Student: The target is an anti-sigma factor antagonist from Trebonia: MRWTIPRLPLRSGPETRPALPIREVAVVVVSEDRFPAAWSGRTAVVTVSGEIDLTNADGLRDVLLSTLDAGARGLVVDMTGTTFLDSAGVSALVRTSRRASTTDTTLRLVVTAPPVLRVLDLVGLDRLIGVYPSVSVAVASLPDQTGPGLRALLPW

The starting minibinder is: PSEKEELLEIFQEFLRELVQSDDDDESVEKKKEKFKRKLKEKVKNFSSPAAIRLLLFFLFFLFNL

Backbone model:
């Protein structure tokens, strides 16, 4: 089964850990597909589930930034399944928001769990990034919907 | 305003500046240093356990930013 379509960032020192055989590296990369992205046109929806903390916040950030760099004009972070968010997770979202601003990409969050909503409210991030109760509502909120308004399609 | 509310106001302003302003790395570092100075001044007088826990959250946020 091929599972390495996304590029993995290669880092520092030995490119791979010497203790990991090739087959185990391939399995690890498959298990690191924690944040799948789905595309519709220039809109991407990245699914985020479970607990986001120091152990995985860098991975989340990297997927979100890579999705922006791939040309997203709308990015929906679907945290419907996210049950916990700490300060490392908040930092990842702030980094993503800053990058989205420079690429004129609209960023939306989908959040339902009360503990996550409470953190976003506490730090004020929900007043800086749109937070929505469902993916469908978040996608509908994207301003890059250049639907043909009555006047946008000139009838010659 | 309570010690906690003062910290939250400072952090929320910092966060807004991070999200809504220009974004080169030098500018981010300047904003971080300004925020750290404000925290350092306030922490000299803080005694509330809730304010101290919130301060630790903000410092850990900075470390991961």
């Amino acid at each position: 089964m091929r599972w390495t379509i996304p590029r993995l960032p290669l880092r520092s020192g030995p490119e791979t850990r010497p203790a990991l055989p090739i087959r185990e590296v391939a399995v690890v990369v498959v298990s690191e597909d924690r944040f799948p992205a789905a595309w519709s046109g220039r809109t991407a929806v990245v699914t985020v589930s479970g607990e986001i903390d120091l152990t995985n916040a860098d991975g989340l950030r990297d997927v979100l930034l890579s999705t922006l760099d791939a040309g997203a004009r709308g990015l929906v972070v679907d945290m419907t399944g996210t049950t916990f968010l700490d300060s490392a997770g908040v930092s990842a979202l702030v980094r993503t928001s800053r990058r989205a601003s420079t690429t004129d990409t609209t960023l939306r969050l989908v959040v339902t769990a009360p503990p996550v909503l409470r953190v976003l409210d506490l730090v004020g991030l929900d007043r800086l990034i749109g937070v929505y109760p469902s993916v469908s509502v978040a996608v509908a909120s994207l301003p890059d919907q250049t639907g043909p308004g009555l006047r946008a399609l000139l009838p010659w | 305003p309570s010690e906690k509310e003062e910290l939250l106001e400072i952090f929320q302003e910092f966060l807004r500046e991070l999200v809504q302003s220009d974004d080169d790395d030098e500018s981010v570092e300047k904003k971080k240093e300004k925020f750290k100075r404000k925290l350092k001044e306030k922490v000299k007088n803080f005694s509330s356990p809730a304010a101290i826990r919130l301060l630790l959250f903000f410092l850990f946020f900075l470390f991961n930013l």

Where do they meet?

Tutor: At a mostly helical site, where the target's Val90, Val94, Leu122, Val123 and Leu128 lie beside polar Ser87, Ser91, Arg95 and Arg98. Binder helices 1 and 3 cover it. All structures and binding outcomes here are computer predictions, not measurements. Mutations are in the binder, and residues numbered above 65 are the target's.

Student: What does L18E/L54F do?

Tutor: It is strongly disfavored by the calculation, with no reliable pose. Leu18 in helix 1 lies against Val94, while binder Leu54 in helix 3 grazes Leu122. Burying glutamate's charge could be costly, though the added bulk at 54 may also matter.

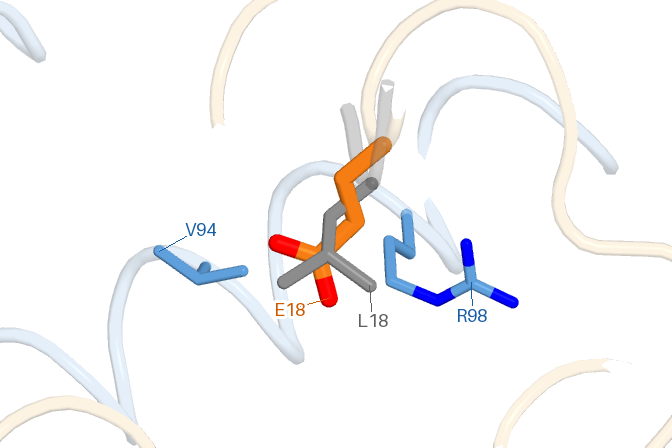
L18E is overlaid on the earlier pose near target Val94 and Arg98, with the old side chain gray, the new orange and target residues blue. These views use one predicted model apiece and draw its polar contacts as dashes; the text counts only contacts that most of the models share.

Student: And S2T/L15I?

Tutor: The predicted effect is positive, making this the incumbent, our best design so far. Position 2 makes no lasting contact. In helix 1, Leu15 packs against Val94, Val123, Leu125 and Leu128, which Ile15 only brushes. Binder Ser21 gains a hydrogen bond to Arg98, perhaps outweighing the looser packing.

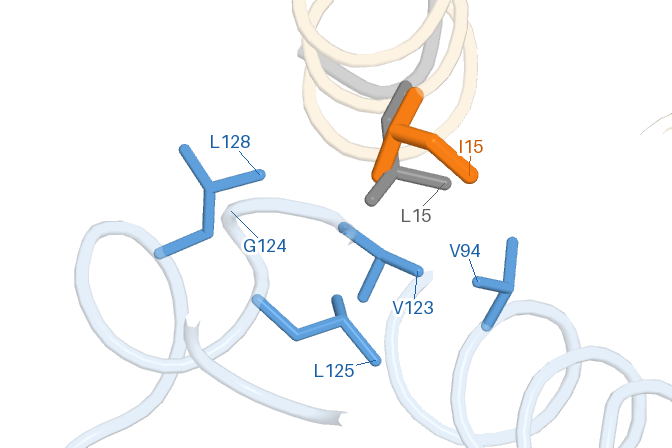
L15I is shown with target Val94, Val123, Leu125 and Leu128.

Student: How about F11H/Q12R/V19I/F57D?

Tutor: It scores far below the incumbent, and its placement is uncertain. Phe11 and Gln12 in helix 1 and Phe57 in helix 3 all touch Val123, while Val19 meets Ser97 and Leu128. Polar or charged replacements probably suit Val123 poorly, and Asp57 could repel Asp86.

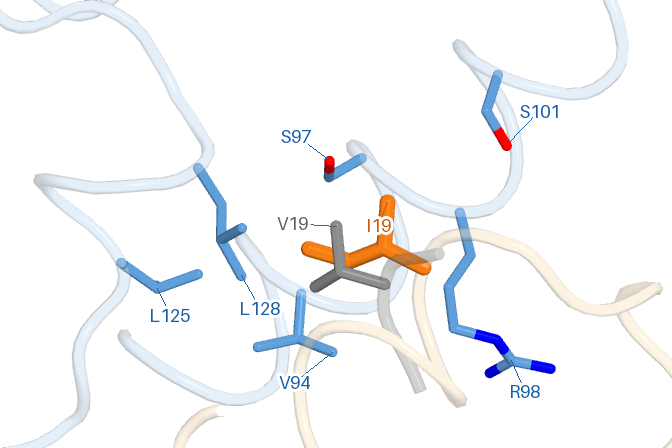
V19I appears with target Val94, Ser97, Arg98 and Leu128.

Student: What about D22P/V28K?

Tutor: This pair is predicted to stabilize the complex and is carried forward. Loop residue Asp22 has no steady contact, but Pro22's backbone hydrogen-bonds to Arg98. In helix 2, Lys28 packs on Arg98, which Val28 only skims, despite bringing its charge near Arg95. Binder Asp23 trades a backbone bond for a salt bridge with Arg98. Proline may stiffen the loop into a useful shape.

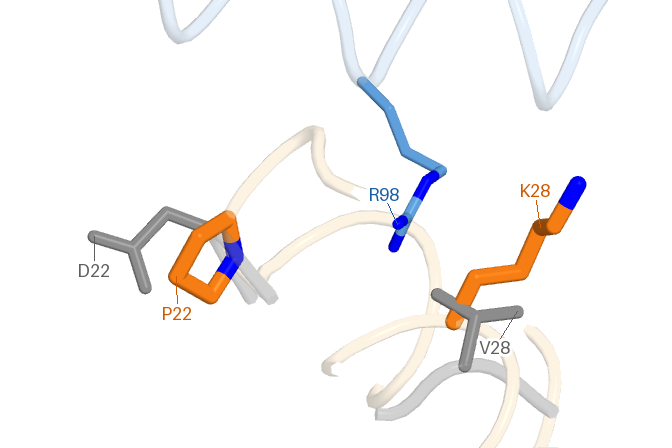
V28K and D22P are drawn with target Arg98.

Student: And F14M/D24T/K36I/F60Q?

Tutor: It is favored by the calculation and becomes the incumbent. Positions 14 and 36, in helices 1 and 2, stay off the target, and Thr24 keeps the loop's backbone bond to Arg98. In helix 3, Phe60 rests on target Leu54, whereas Gln60 hydrogen-bonds to Ser87. An amide suits that hydroxyl, though its contribution is not isolated.

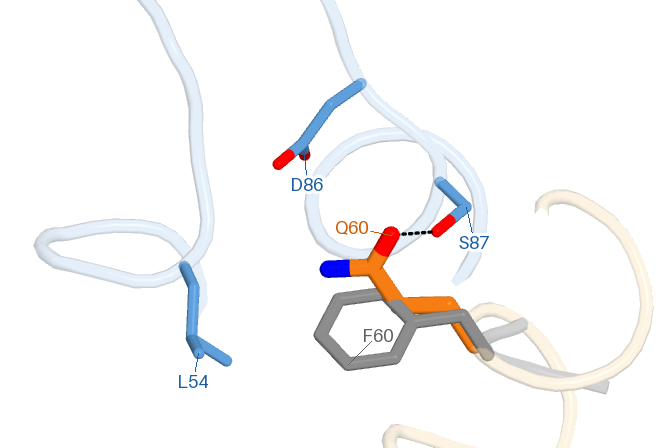
F60Q is shown beside target Leu54, Asp86 and Ser87.

Student: What happens with F57R/F61K?

Tutor: The predicted effect is strongly negative, and no dependable pose emerges. In helix 3, Phe57 covers Asp86 and Ser87, and Phe61 covers Val90, Ser91 and Val94. Flexible, charged side chains probably cannot replace that aromatic packing, even with Asp86 nearby.

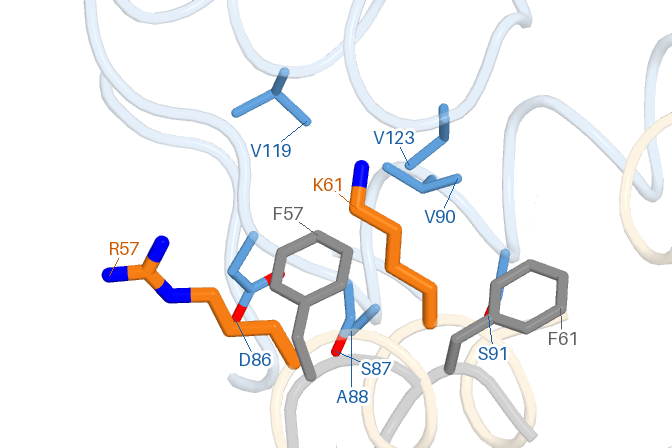
F61K and F57R are overlaid on the earlier pose near target Asp86, Ser87, Val90 and Ser91.

Student: And V19Y/F61A?

Tutor: It is predicted to bind much worse, with no trustworthy placement. Tyrosine may crowd Val19's spot against Ser97 and Leu128, while alanine removes the ring lying over Val90 and Val94. Either could be responsible.

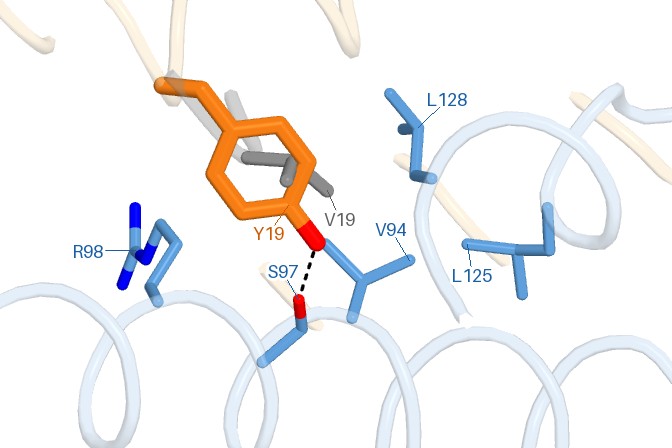
V19Y appears among target Val94, Ser97, Arg98 and Leu128.

Student: How does I10L/V19I/K28A/K30R fare?

Tutor: It scores below the incumbent. Positions 10 and 30, in helices 1 and 2, make no steady contact, and Ile19 keeps valine's partners. Ala28 hardly reaches Arg98, and Thr24 loses its bond there. A weaker hold on that arginine is a plausible cause.

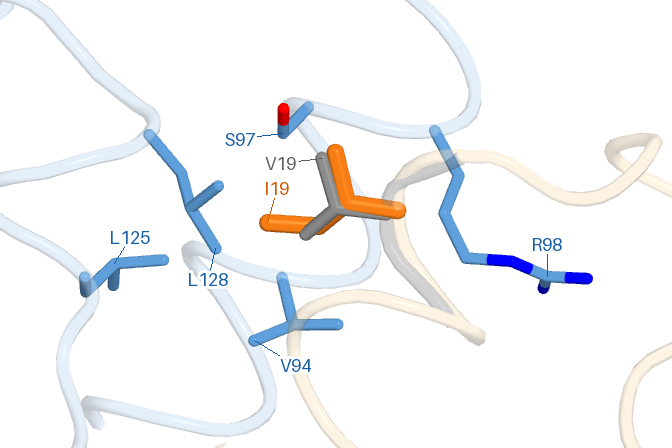
V19I is drawn with target Val94, Ser97 and Leu128.

Student: What about L54Y/L65N?

Tutor: The calculation disfavors it heavily. Binder Tyr54 packs on Leu122, which leucine only grazes. At the chain's end, Asn65 hydrogen-bonds to Ser91 but gives up Leu65's packing on Val94 and Arg95 and its backbone bond to Arg95. Phe61's backbone bond to Ser91 also goes. The new contacts apparently do not repay these losses.

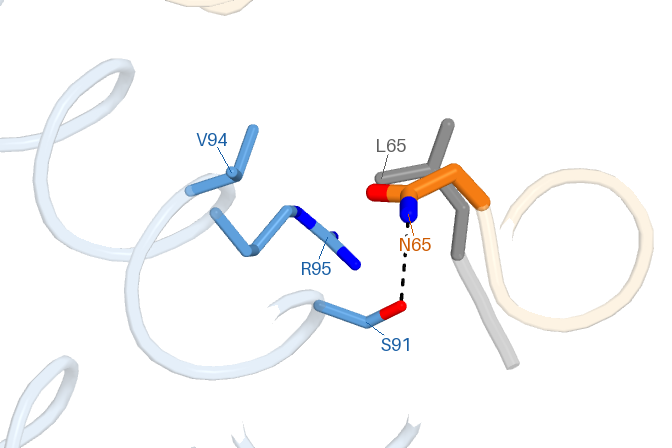
L65N is shown with target Ser91, Val94 and Arg95.

Student: And L18F/L54A?

Tutor: It is predicted to bind worse. Phe18 keeps Val94 and spreads onto Arg95 and Arg98, but lacks Leu18's backbone bond to Arg98, and Asp23 stops packing there. Ala54 loses a faint touch on Leu122. The ring may disturb the arrangement around Arg98.

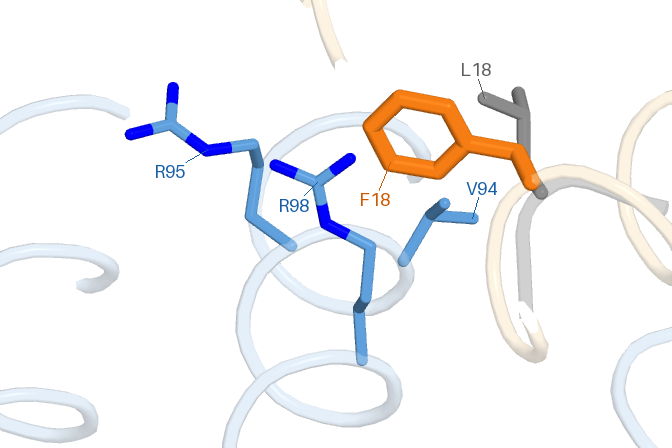
L18F appears beside target Val94, Arg95 and Arg98.

Student: What does L18I/F61L do?

Tutor: It is predicted to destabilize the complex greatly. Ile18 keeps the backbone bond to Arg98 but leaves Val94. Leu61 touches Ser87 and Val90, losing Val94, Ser91 and its backbone bonds. Ile15 also slips off Val94. Both replacements are hydrophobic, so shape and reach seem to matter.

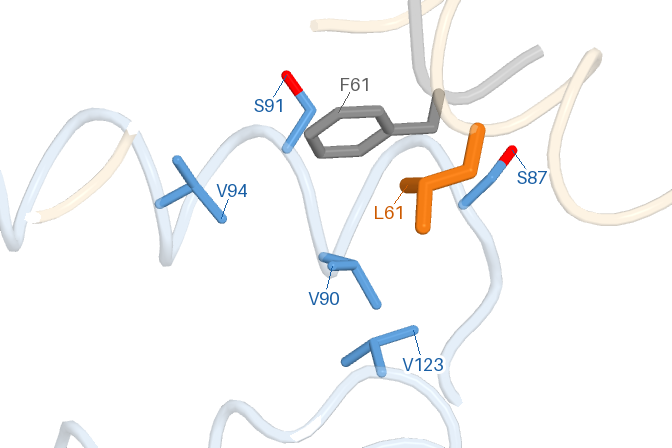
F61L is drawn with target Ser87, Val90, Ser91 and Val94.

Student: How about Q20L/N64Q?

Tutor: It scores far below the incumbent, without a credible pose. Gln20 in helix 1 just brushes Leu128, and Asn64 in helix 3 rests on Ala88. Longer glutamine might fit poorly there, but these modest contacts do not explain so large a drop.

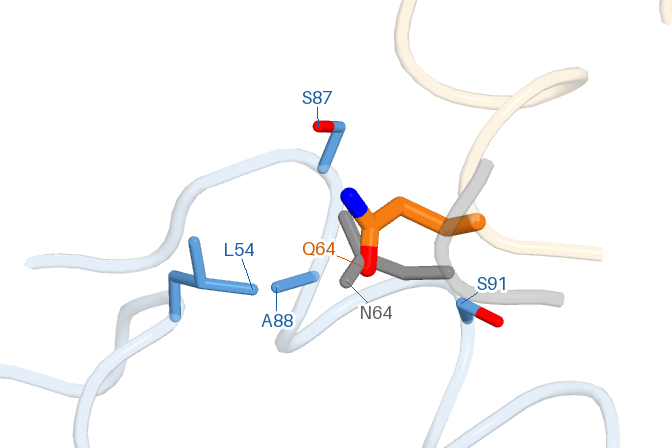
N64Q is shown near target Ser87, Ala88 and Ser91.

Student: And F61Y/N64M?

Tutor: The predicted effect is sharply negative. Met64 keeps Ala88 and adds target Leu54. Tyr61 touches Ser87, Val90 and Ser91, but loses Val94 and the backbone bonds. Leu18 leaves Val94 too, and Thr24 releases Arg98. Tyrosine's hydroxyl may be unwelcome near the valines, though methionine could also shift the helix.

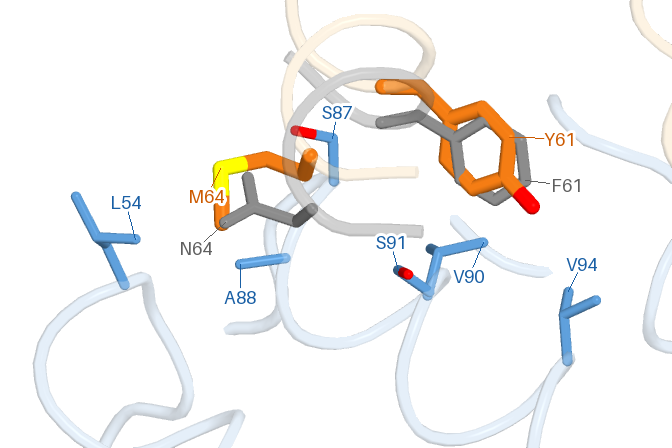
F61Y and N64M appear with target Leu54, Ala88, Val90 and Val94.

Student: What about L8A/F57Y/Q60I/L65R?

Tutor: It is strongly disfavored by the calculation, and the pose is unresolved. Alanine shortens helix 1's Leu8, which packs on Leu122, and tyrosine adds a hydroxyl near Asp86. Isoleucine cannot make Gln60's side-chain bond to Ser87, and Arg65 could repel Arg95. Their effects cannot be separated.

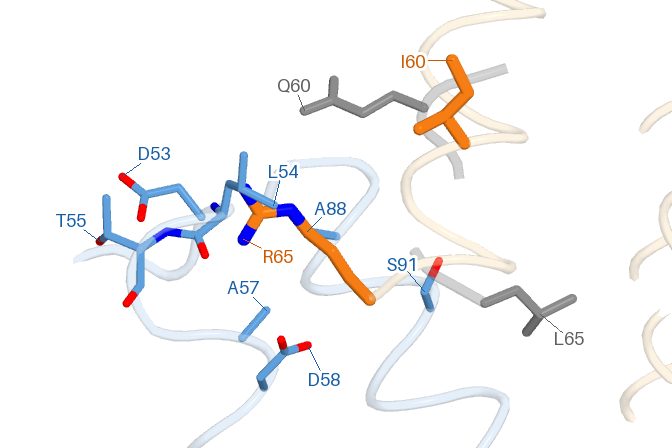
L65R and Q60I are overlaid on the earlier pose near target Leu54, Ala88 and Ser91.

Student: And Q12R/I15Q/R16W/F61H?

Tutor: This variant is predicted to bind far worse and has no convincing pose. In the incumbent, Gln12 hydrogen-bonds to Leu122's backbone, Arg16 in helix 1 lies on Leu128, and Ile15 and Phe61 meet Val94. Glutamine and histidine probably make poor partners for that valine, and the other mutations may add to the loss.

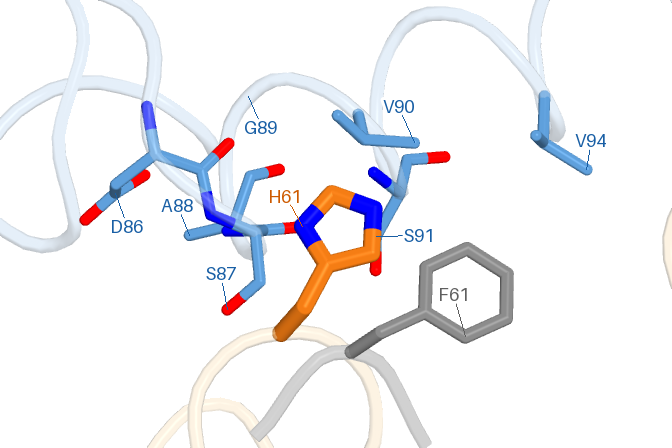
F61H is overlaid on the earlier pose among target Ser87, Val90, Ser91 and Val94.

Student: How does L8V/V19I fare?

Tutor: It scores about level with the incumbent, which stays. Val8 has only a light touch on Leu122, Ile19 retains Ser97 and Leu128, and Gln12 gains a bond to Asp121's backbone. Both swaps seem tolerated, suggesting V19I is not the main problem in the earlier variants containing it.

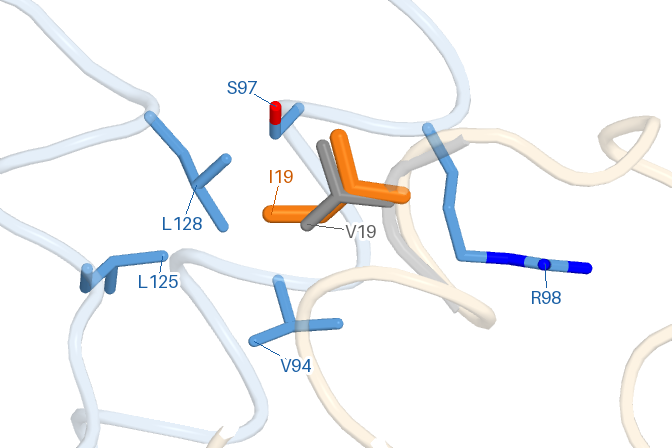
V19I is shown with target Ser97, Leu125 and Leu128.

Student: And S27A/K28Y?

Tutor: It is predicted to destabilize the complex markedly. Position 27 in helix 2 skims Arg98 as either residue. Tyr28 packs against and hydrogen-bonds to Arg95 and Arg98, yet Asp23's salt bridge and Thr24's backbone bond to Arg98 vanish. The ring may displace more valuable loop contacts.

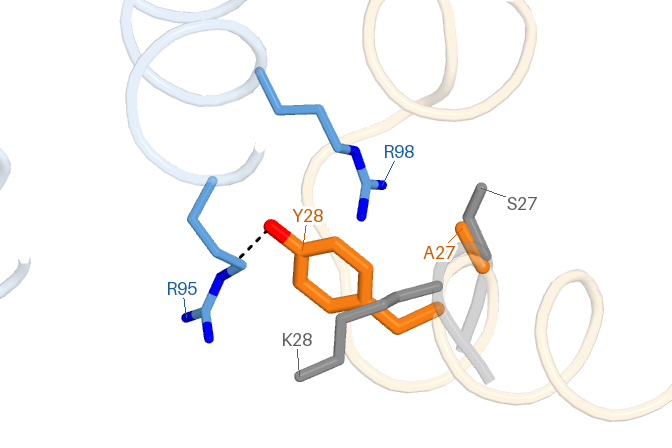
K28Y and S27A are drawn with target Arg95 and Arg98.

Student: Which design comes out best overall?

Tutor: The one carrying S2T/F14M/L15I/D22P/D24T/V28K/K36I/F60Q. It is predicted to bind far better than the start, with a confidently modelled interface. Its sequence is: PTEKEELLEIFQEMIRELVQSPDTDESKEKKKEKFIRKLKEKVKNFSSPAAIRLLLFFLQFLFNL

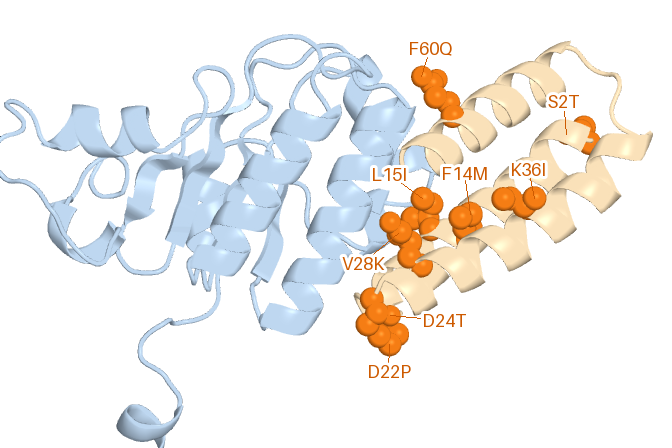
The whole final complex shows the target in pale blue, the binder in pale orange and the changed side chains as orange spheres.

Student: So what does this target want from a binder?

Tutor: The predictions favor hydrophobic cover for Val90 and Val94, with Phe61 at the center and Ile15, Leu18 and Leu65 around it. Every variant replacing Phe61 scores far lower, though each carries other mutations. Phe57 covers Asp86 and Ser87, Phe11 meets Val123, and medium aliphatic residues at 8 and 19 suit Leu122 and Leu128.

They also favor well-placed polar partners: Gln12 for Leu122's backbone, Gln60 for Ser87, and a loop that holds Arg98 through Ser21, the backbones of Pro22 and Thr24, and acidic Asp23, which also pairs with Arg99. Lys28 packs alongside.

The calculation argues against charged or polar groups over the valines, uncovering Val94, and rings at 18 or 28 that add contacts at the expense of the loop's hold on Arg98.